Target, an acyl carrier protein family protein from Sporomusaceae: MDKFLEVLAEVLDTEAQFTMDTVLKTIEEWDSLSVVSFAAMADIEYGKKLVASDIKKAQTVKDLYNLVAVE

Starting design, an 80-residue minibinder: NNESSTIEILLKELRIILKQLQKEADEVDASDPRRRRVIRKKAERLLRVTRILRARRGGEEDEEDEENEELAIEIIKKMQ

Modelled complex:
């Protein structure tokens, strides 16, 4: 989990701190580029092949975590 | 076997975002330094992700991806 939050901060290129409960819409840097960047990092760091549409449905940081933690 | 297709899909999505960003860069008011900085930072992030994905793909030559990197660099310079 702590690694995931570090990966997400790198995806967003931000110093902001967030938790699993943070709502993505409140994060200014969360945009269409962040969606693609997250997909790229999910492949690289977790070996998960995600599509942008599934990532765009996420509402919270925990929703993003669940996309990479599920086998 | 479609392992490379995920990277290609992501690169195509980045291309779409880049084209929209180019439009935003062409339309931004020169007297709006905050908006210009937002656009510049987005182009920098886009360039970084594009390079990462191209490297992971294994270095196949693709003129369109090279053109996309060059365009992102051009936007960065314009928004300085």
């Amino acid at each position: 989990m702590d690694k995931f939050l570090e990966v997400l901060a790198e995806v967003l290129d931000t110093e902001a701190q967030f938790t699993m409960d943070t709502v993505l819409k409140t994060i200014e840097e969360w945009d269409s580029l962040s969606v693609v960047s997250f997909a790229a990092m999910a492949d690289i760091e977790y070996g998960k092949k995600l599509v942008a549409s599934d990532i765009k449905k996420a509402q919270t940081v925990k929703d993003l975590y669940n996309l990479v933690a599920v086998e | 076997n479609n392992e490379s297709s995920t990277i290609e899909i992501l690169l195509k999505e980045l291309r779409i975002i880049l084209k929209q960003l180019q439009k935003e860069a062409d339309e931004v008011d020169a007297s709006d330094p905050r908006r210009r900085r937002v656009i510049r930072k987005k182009a920098e992030r886009l360039l970084r992700v594009t390079r990462i994905l191209r490297a992971r793909r294994g270095g196949e030559e693709d003129e369109e991806d090279e053109e996309n990197e060059e365009l992102a660099i051009e936007i960065i310079k314009k928004m300085q």

The site centred on a target helix bearing Leu33, Val36, Ala39, Ala40 and Ile44, a largely nonpolar strip bordered by the acidic Glu10, Asp13, Asp31 and Asp43. The starting binder covered it with two helices, the first supplying Leu10, Leu14 and Ile17, and the second Leu46, Val49, Leu53 and several basic residues. All structures and binding effects here were predictions from computer-generated interfaces, not measurements.

The first variant, Ile17Ala + Ile52Val + Arg56Leu, underperformed the starting design in silico by a wide margin. Ile17, on the binder's first helix, had rested against target Ser32, Leu33 and Val36, while Arg56, on the second, had paired with target Asp43. Ile52 had only grazed the target. No reliable complex emerged, perhaps because nonpolar cover and a salt bridge were removed together.

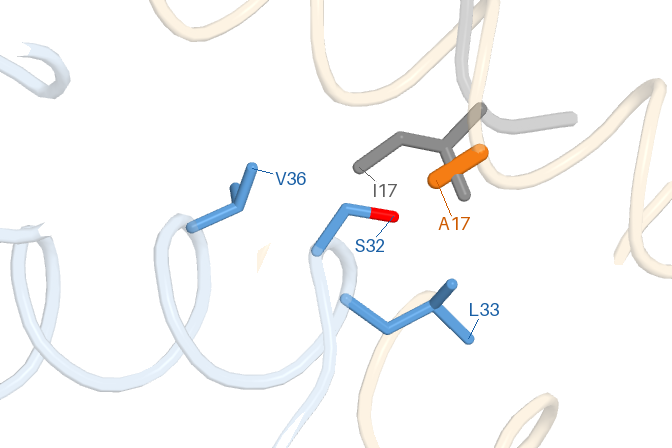
Ile17Ala beside target Ser32, Leu33 and Val36, with the old side chain gray, the new one orange and target residues blue. In every panel, a dashed line is a polar contact in that particular model; the description keeps to bonds found in a majority of the models.

Ile17Arg + Val49Tyr also fell far below the start, again without a dependable binding mode. Arginine brought a charge to where isoleucine had covered target Leu33 and Val36, and tyrosine added bulk and a hydroxyl where valine had met target Ser37. Either could have been responsible.

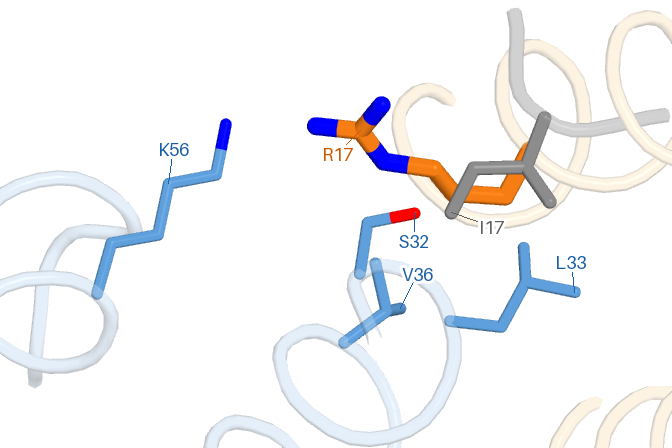
Ile17Arg with target Ser32, Leu33, Val36 and Lys56.

Glu3Asp + Thr6Phe + Val49Phe strongly outperformed the start in silico and became the best design so far. Binder residues 3 and 6 had hardly reached target Lys49. Now Asp3 formed a salt bridge with it, despite lying near the like-charged target Asp43, and Phe6 lay against both residues. On the second helix, Phe49 extended beyond target Ser37 to Val11 and Met41. The rings plausibly buried surface that the smaller side chains had left open, though all three edits could have contributed.

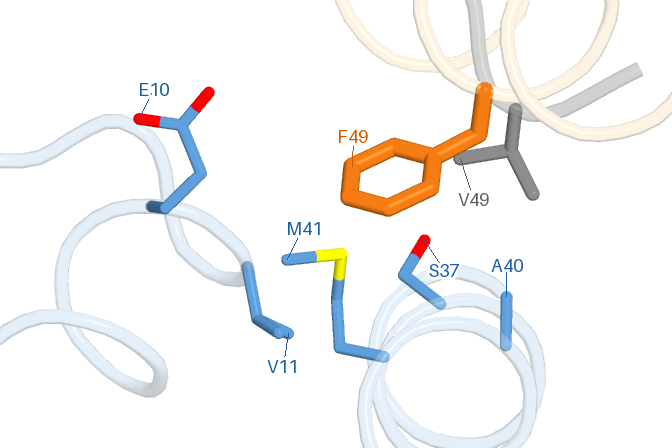
Val49Phe among target Glu10, Val11, Ser37, Ala40 and Met41.

Phe6Arg + Glu13Gln + Phe49Leu underperformed that design. Arg6 gained a salt bridge to target Asp43 and a hydrogen bond to the backbone of target Leu50. However, Leu49 met target Val36 and Ser37 without reaching Val11 or Met41, Gln13 drew back from target Val36, and packing on target Ala39 and Ala40 thinned. The new polar bonds apparently did not make up for these losses.

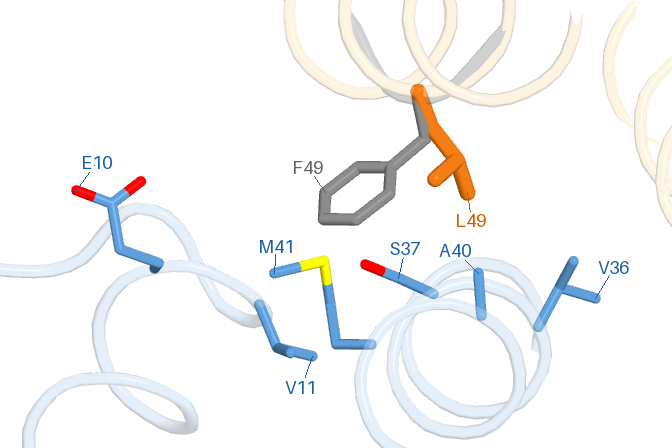
Phe49Leu with target Glu10, Val11, Val36, Ser37, Ala40 and Met41.

The computed result for Leu46Met + Arg48Gln was likewise below the best design so far. Methionine kept leucine's contact with target Leu33, but neutral glutamine gave up arginine's salt bridge and backbone hydrogen bond to target Glu10. Binder Arg45 also lost its pairing with target Asp31. Weaker attraction to this acidic border was a plausible cause.

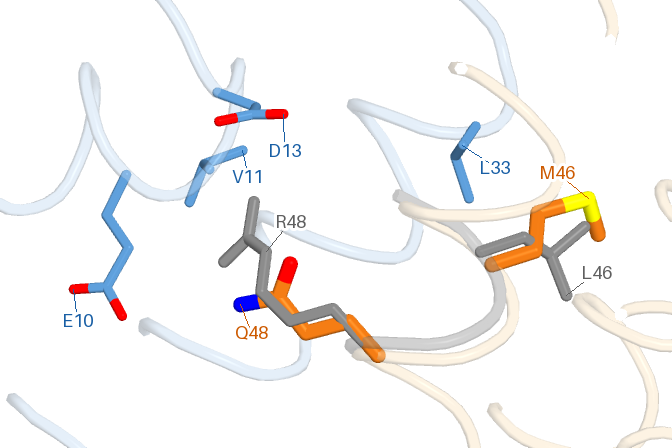
Arg48Gln and Leu46Met near target Glu10, Val11, Asp13 and Leu33.

Asp3Trp + Leu10Asp + Arg45Asn underperformed severely in silico, yielding no trustworthy complex. Binder Leu10 had covered target Val36, Ala39 and Ala40, a poor setting for a carboxylate. Arg45 had bonded to target Glu29, Asp31 and Ser34, a network that short, neutral asparagine was unlikely to reproduce. Tryptophan also removed the charge facing target Lys49.

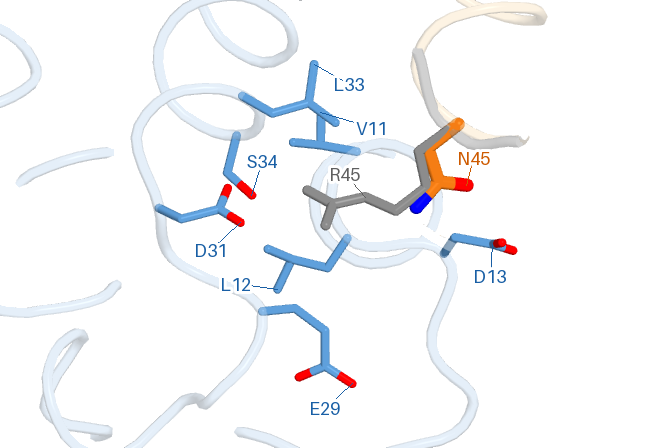
Arg45Asn laid onto the earlier design's pose, with target Val11, Leu12, Asp13, Glu29, Asp31, Leu33 and Ser34.

With Asp3Glu + Leu10Val, the design again fared far worse than the best so far. Valine, one carbon shorter than leucine, only brushed target Val36 and Ala40 and missed Ala39. Glu3 made no salt bridge to target Lys49, and binder Arg56 lost its bridge to target Asp43. Two conservative edits had seemingly loosened this whole end of the interface.

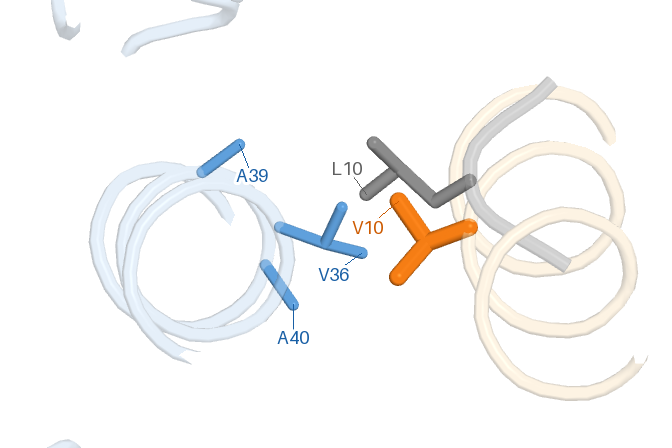
Leu10Val opposite target Val36, Ala39 and Ala40.

Asp3Ser + Leu53Phe underperformed heavily as well. Serine could not keep the salt bridge to target Lys49. On the binder's second helix, Phe53 added target Val36 to leucine's contact with Ala40, yet the pair brought no benefit. The lost charge or an awkward fit for the ring might have been the cause.

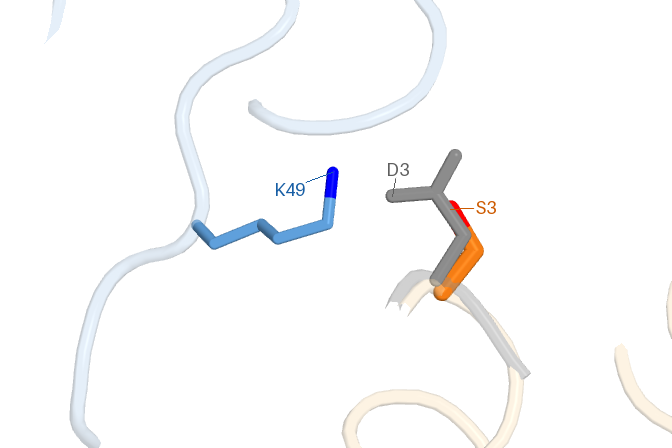
Asp3Ser next to target Lys49.

Leu46Phe + Arg48Lys outperformed the best design so far in silico and replaced it. Lysine preserved all of arginine's interactions with target Glu10, including the salt bridge. Phe46 touched target Leu33 less than leucine had, while binder Ile17 regained contact with target Val36. These small shifts did not clearly account for the gain.

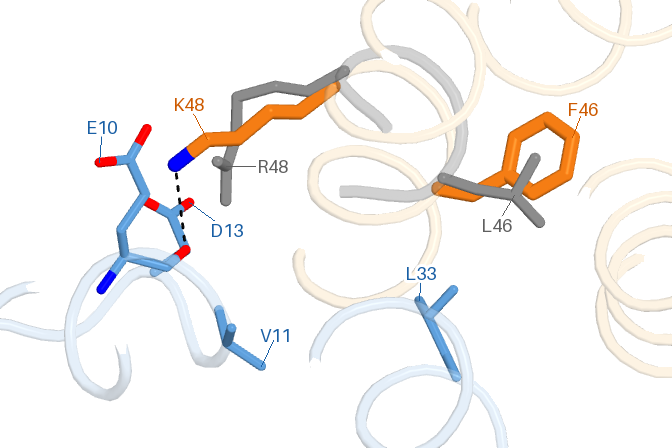
Arg48Lys and Leu46Phe with target Glu10, Val11, Asp13 and Leu33.

Leu10Asp + Leu14Trp + Arg45His fell far short of the new best, and no convincing complex was predicted. Aspartate again faced the target's nonpolar strip, and a large indole replaced the leucine on target Val36. Histidine, shorter and mostly uncharged, was a poor substitute for the arginine paired with target Asp31. Because binder positions 10 and 45 had again changed together, their effects remained entangled.

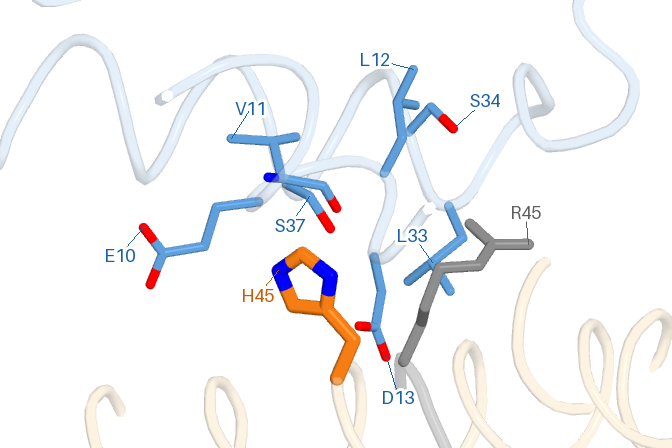
Arg45His among target Glu10, Val11, Leu12, Asp13, Leu33, Ser34 and Ser37.

Asp3Glu + Glu13Ala roughly matched the best design so far in silico and was not kept. This time Glu3 held the salt bridge to target Lys49, and Ala13 still met target Val36, so binder position 13 seemed not to need its charge. The tolerance of Asp3Glu pointed to Leu10Val as the likelier problem in their earlier pairing, although the background differed.

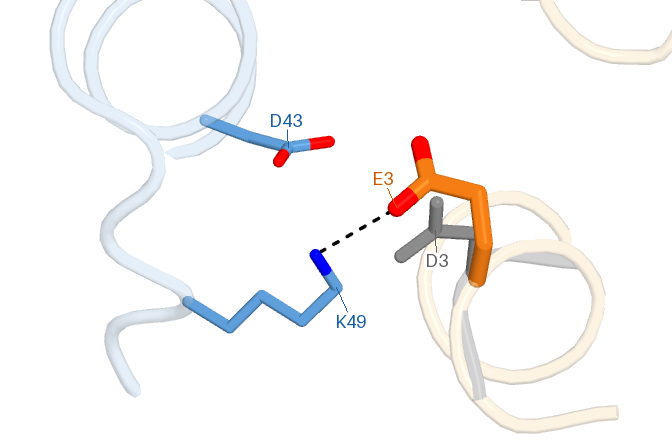
Asp3Glu with target Asp43 and Lys49.

Leu10Tyr + Lys42Arg underperformed. Tyrosine kept target Ala39 and Ala40 and reached Asp43 and the Leu50 backbone, but left Val36. Binder Phe6 and Arg56 both lost hold of target Asp43, suggesting that the longer side chain had crowded them. Arg42, on the second helix, traded packing on target Leu33 for a salt bridge to Asp31.

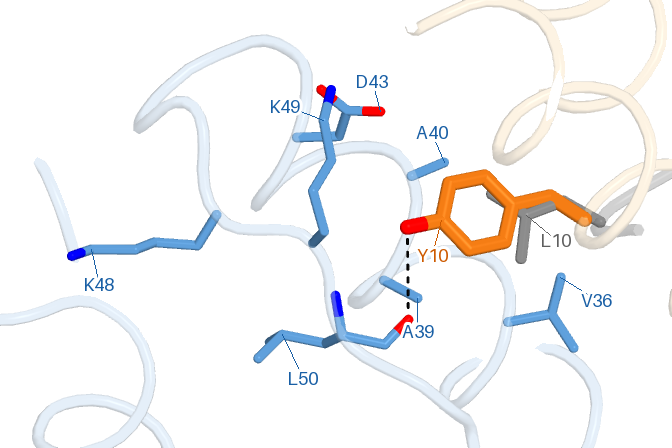
Leu10Tyr with target Val36, Ala39, Ala40, Asp43, Lys48, Lys49 and Leu50.

Glu44Asp + Lys48Gln + Ile52Leu also came out behind in silico. Some changes looked helpful: binder Asp44 no longer sat close to the like-charged target Asp13, and Leu52 packed more fully on target Ile44. But Gln48 again all but lost target Glu10, supporting the inference that this position benefited from a positive charge.

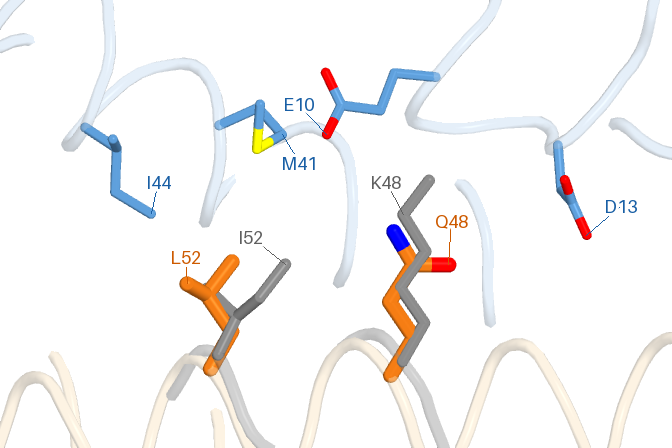
Lys48Gln and Ile52Leu near target Glu10, Asp13, Met41 and Ile44.

Phe6Tyr + Lys48Arg + Phe49Leu underperformed the best design so far. Tyr6 kept its packing and added a hydrogen bond to the backbone of target Leu50, while Leu49 once more lost target Val11 and Met41. Arg48 scarcely reached target Glu10, although arginine had paired with it earlier, so charge alone did not guarantee that contact.

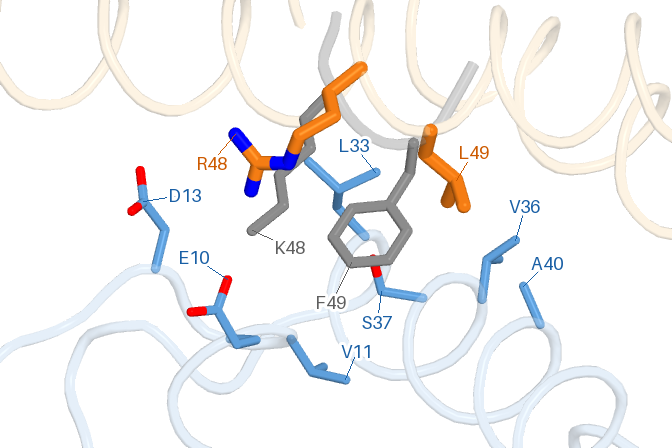
Phe49Leu and Lys48Arg with target Glu10, Val11, Asp13, Leu33, Val36, Ser37 and Ala40.

Phe6Tyr + Phe49Leu, with binder Lys48 left in place, still underperformed in silico. Tyr6 made the same hydrogen bond, Leu49 lost the same contacts, and even the unedited Lys48 loosened on target Glu10. Phe49Leu, common to three unfavorable variants, was the likeliest cause, though it was never separated from an edit at binder position 6.

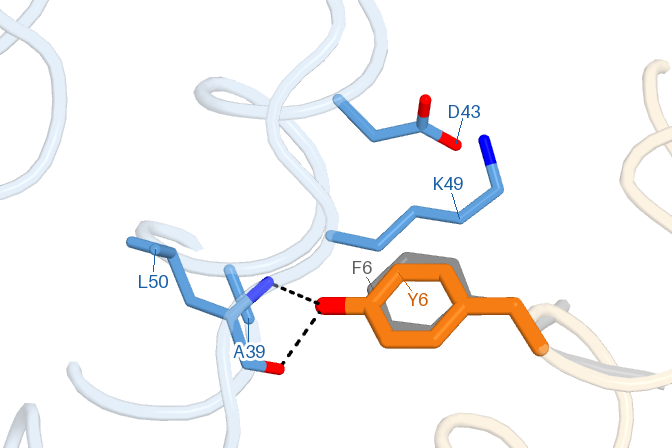
Phe6Tyr beside target Ala39, Asp43, Lys49 and Leu50.

Asn2Pro + Leu18Met + Ala30Pro outperformed the best design so far in silico and was carried forward. None of these binder positions contacted the target steadily, before or after, although Phe46 now packed on target Leu33. Both prolines lay in loops and may have stiffened the binder, but the contacts offered little explanation.

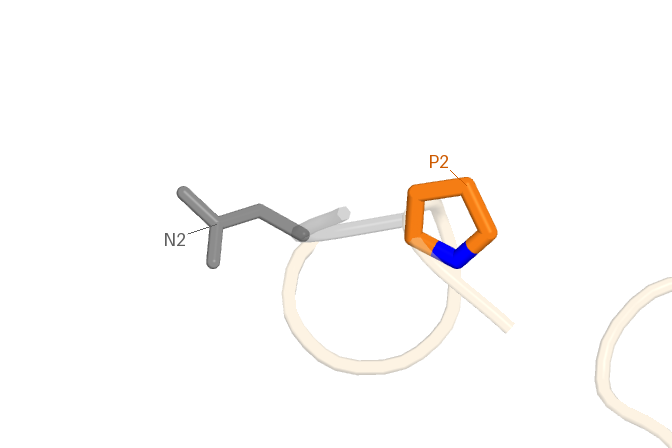
Asn2Pro, with no target residue close enough to be drawn.

That variant was the best overall, with a confidently modelled interface, and it far outperformed the start in silico. It carried Asn2Pro + Glu3Asp + Thr6Phe + Leu18Met + Ala30Pro + Leu46Phe + Arg48Lys + Val49Phe.

Final design: NPDSSFIEILLKELRIIMKQLQKEADEVDPSDPRRRRVIRKKAERFLKFTRILRARRGGEEDEEDEENEELAIEIIKKMQ

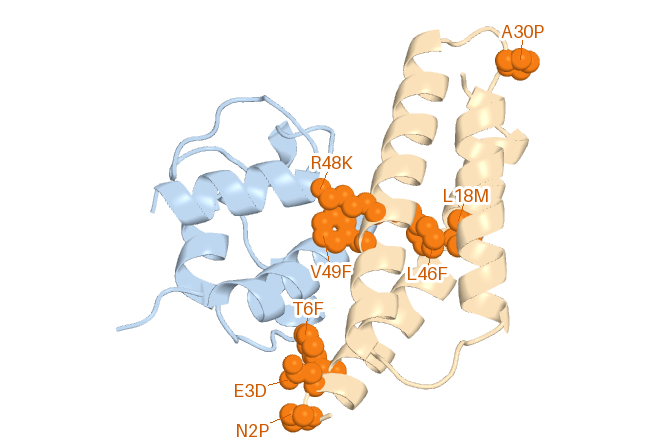
The whole final complex, with the target pale blue, the binder pale orange and side chains that differ from the start as orange spheres.

For this target, the predictions favored a nonpolar centre fitted to its helix: binder Leu10 over target Val36, Ala39 and Ala40, Leu14 and Ile17 around target Val36 and Leu33, and Leu53 on target Ala40. Phenylalanines extended that surface, at binder position 49 towards target Val11 and Met41, and at position 6 towards target Asp43 and Lys49. Around it, the favored designs matched charges, with binder Arg45 facing target Asp31, a base at 48 facing target Glu10, Arg56 facing target Asp43, and an acid at 3 facing target Lys49.

Because edits came in groups, these preferences remained inferences. The predictions argued against charged or tiny side chains at binder position 17, against a charged, shorter or much longer one at 10, against shrinking Phe49, and against neutralizing 45 or 48. New polar bonds at the rim did not rescue variants that gave up central packing.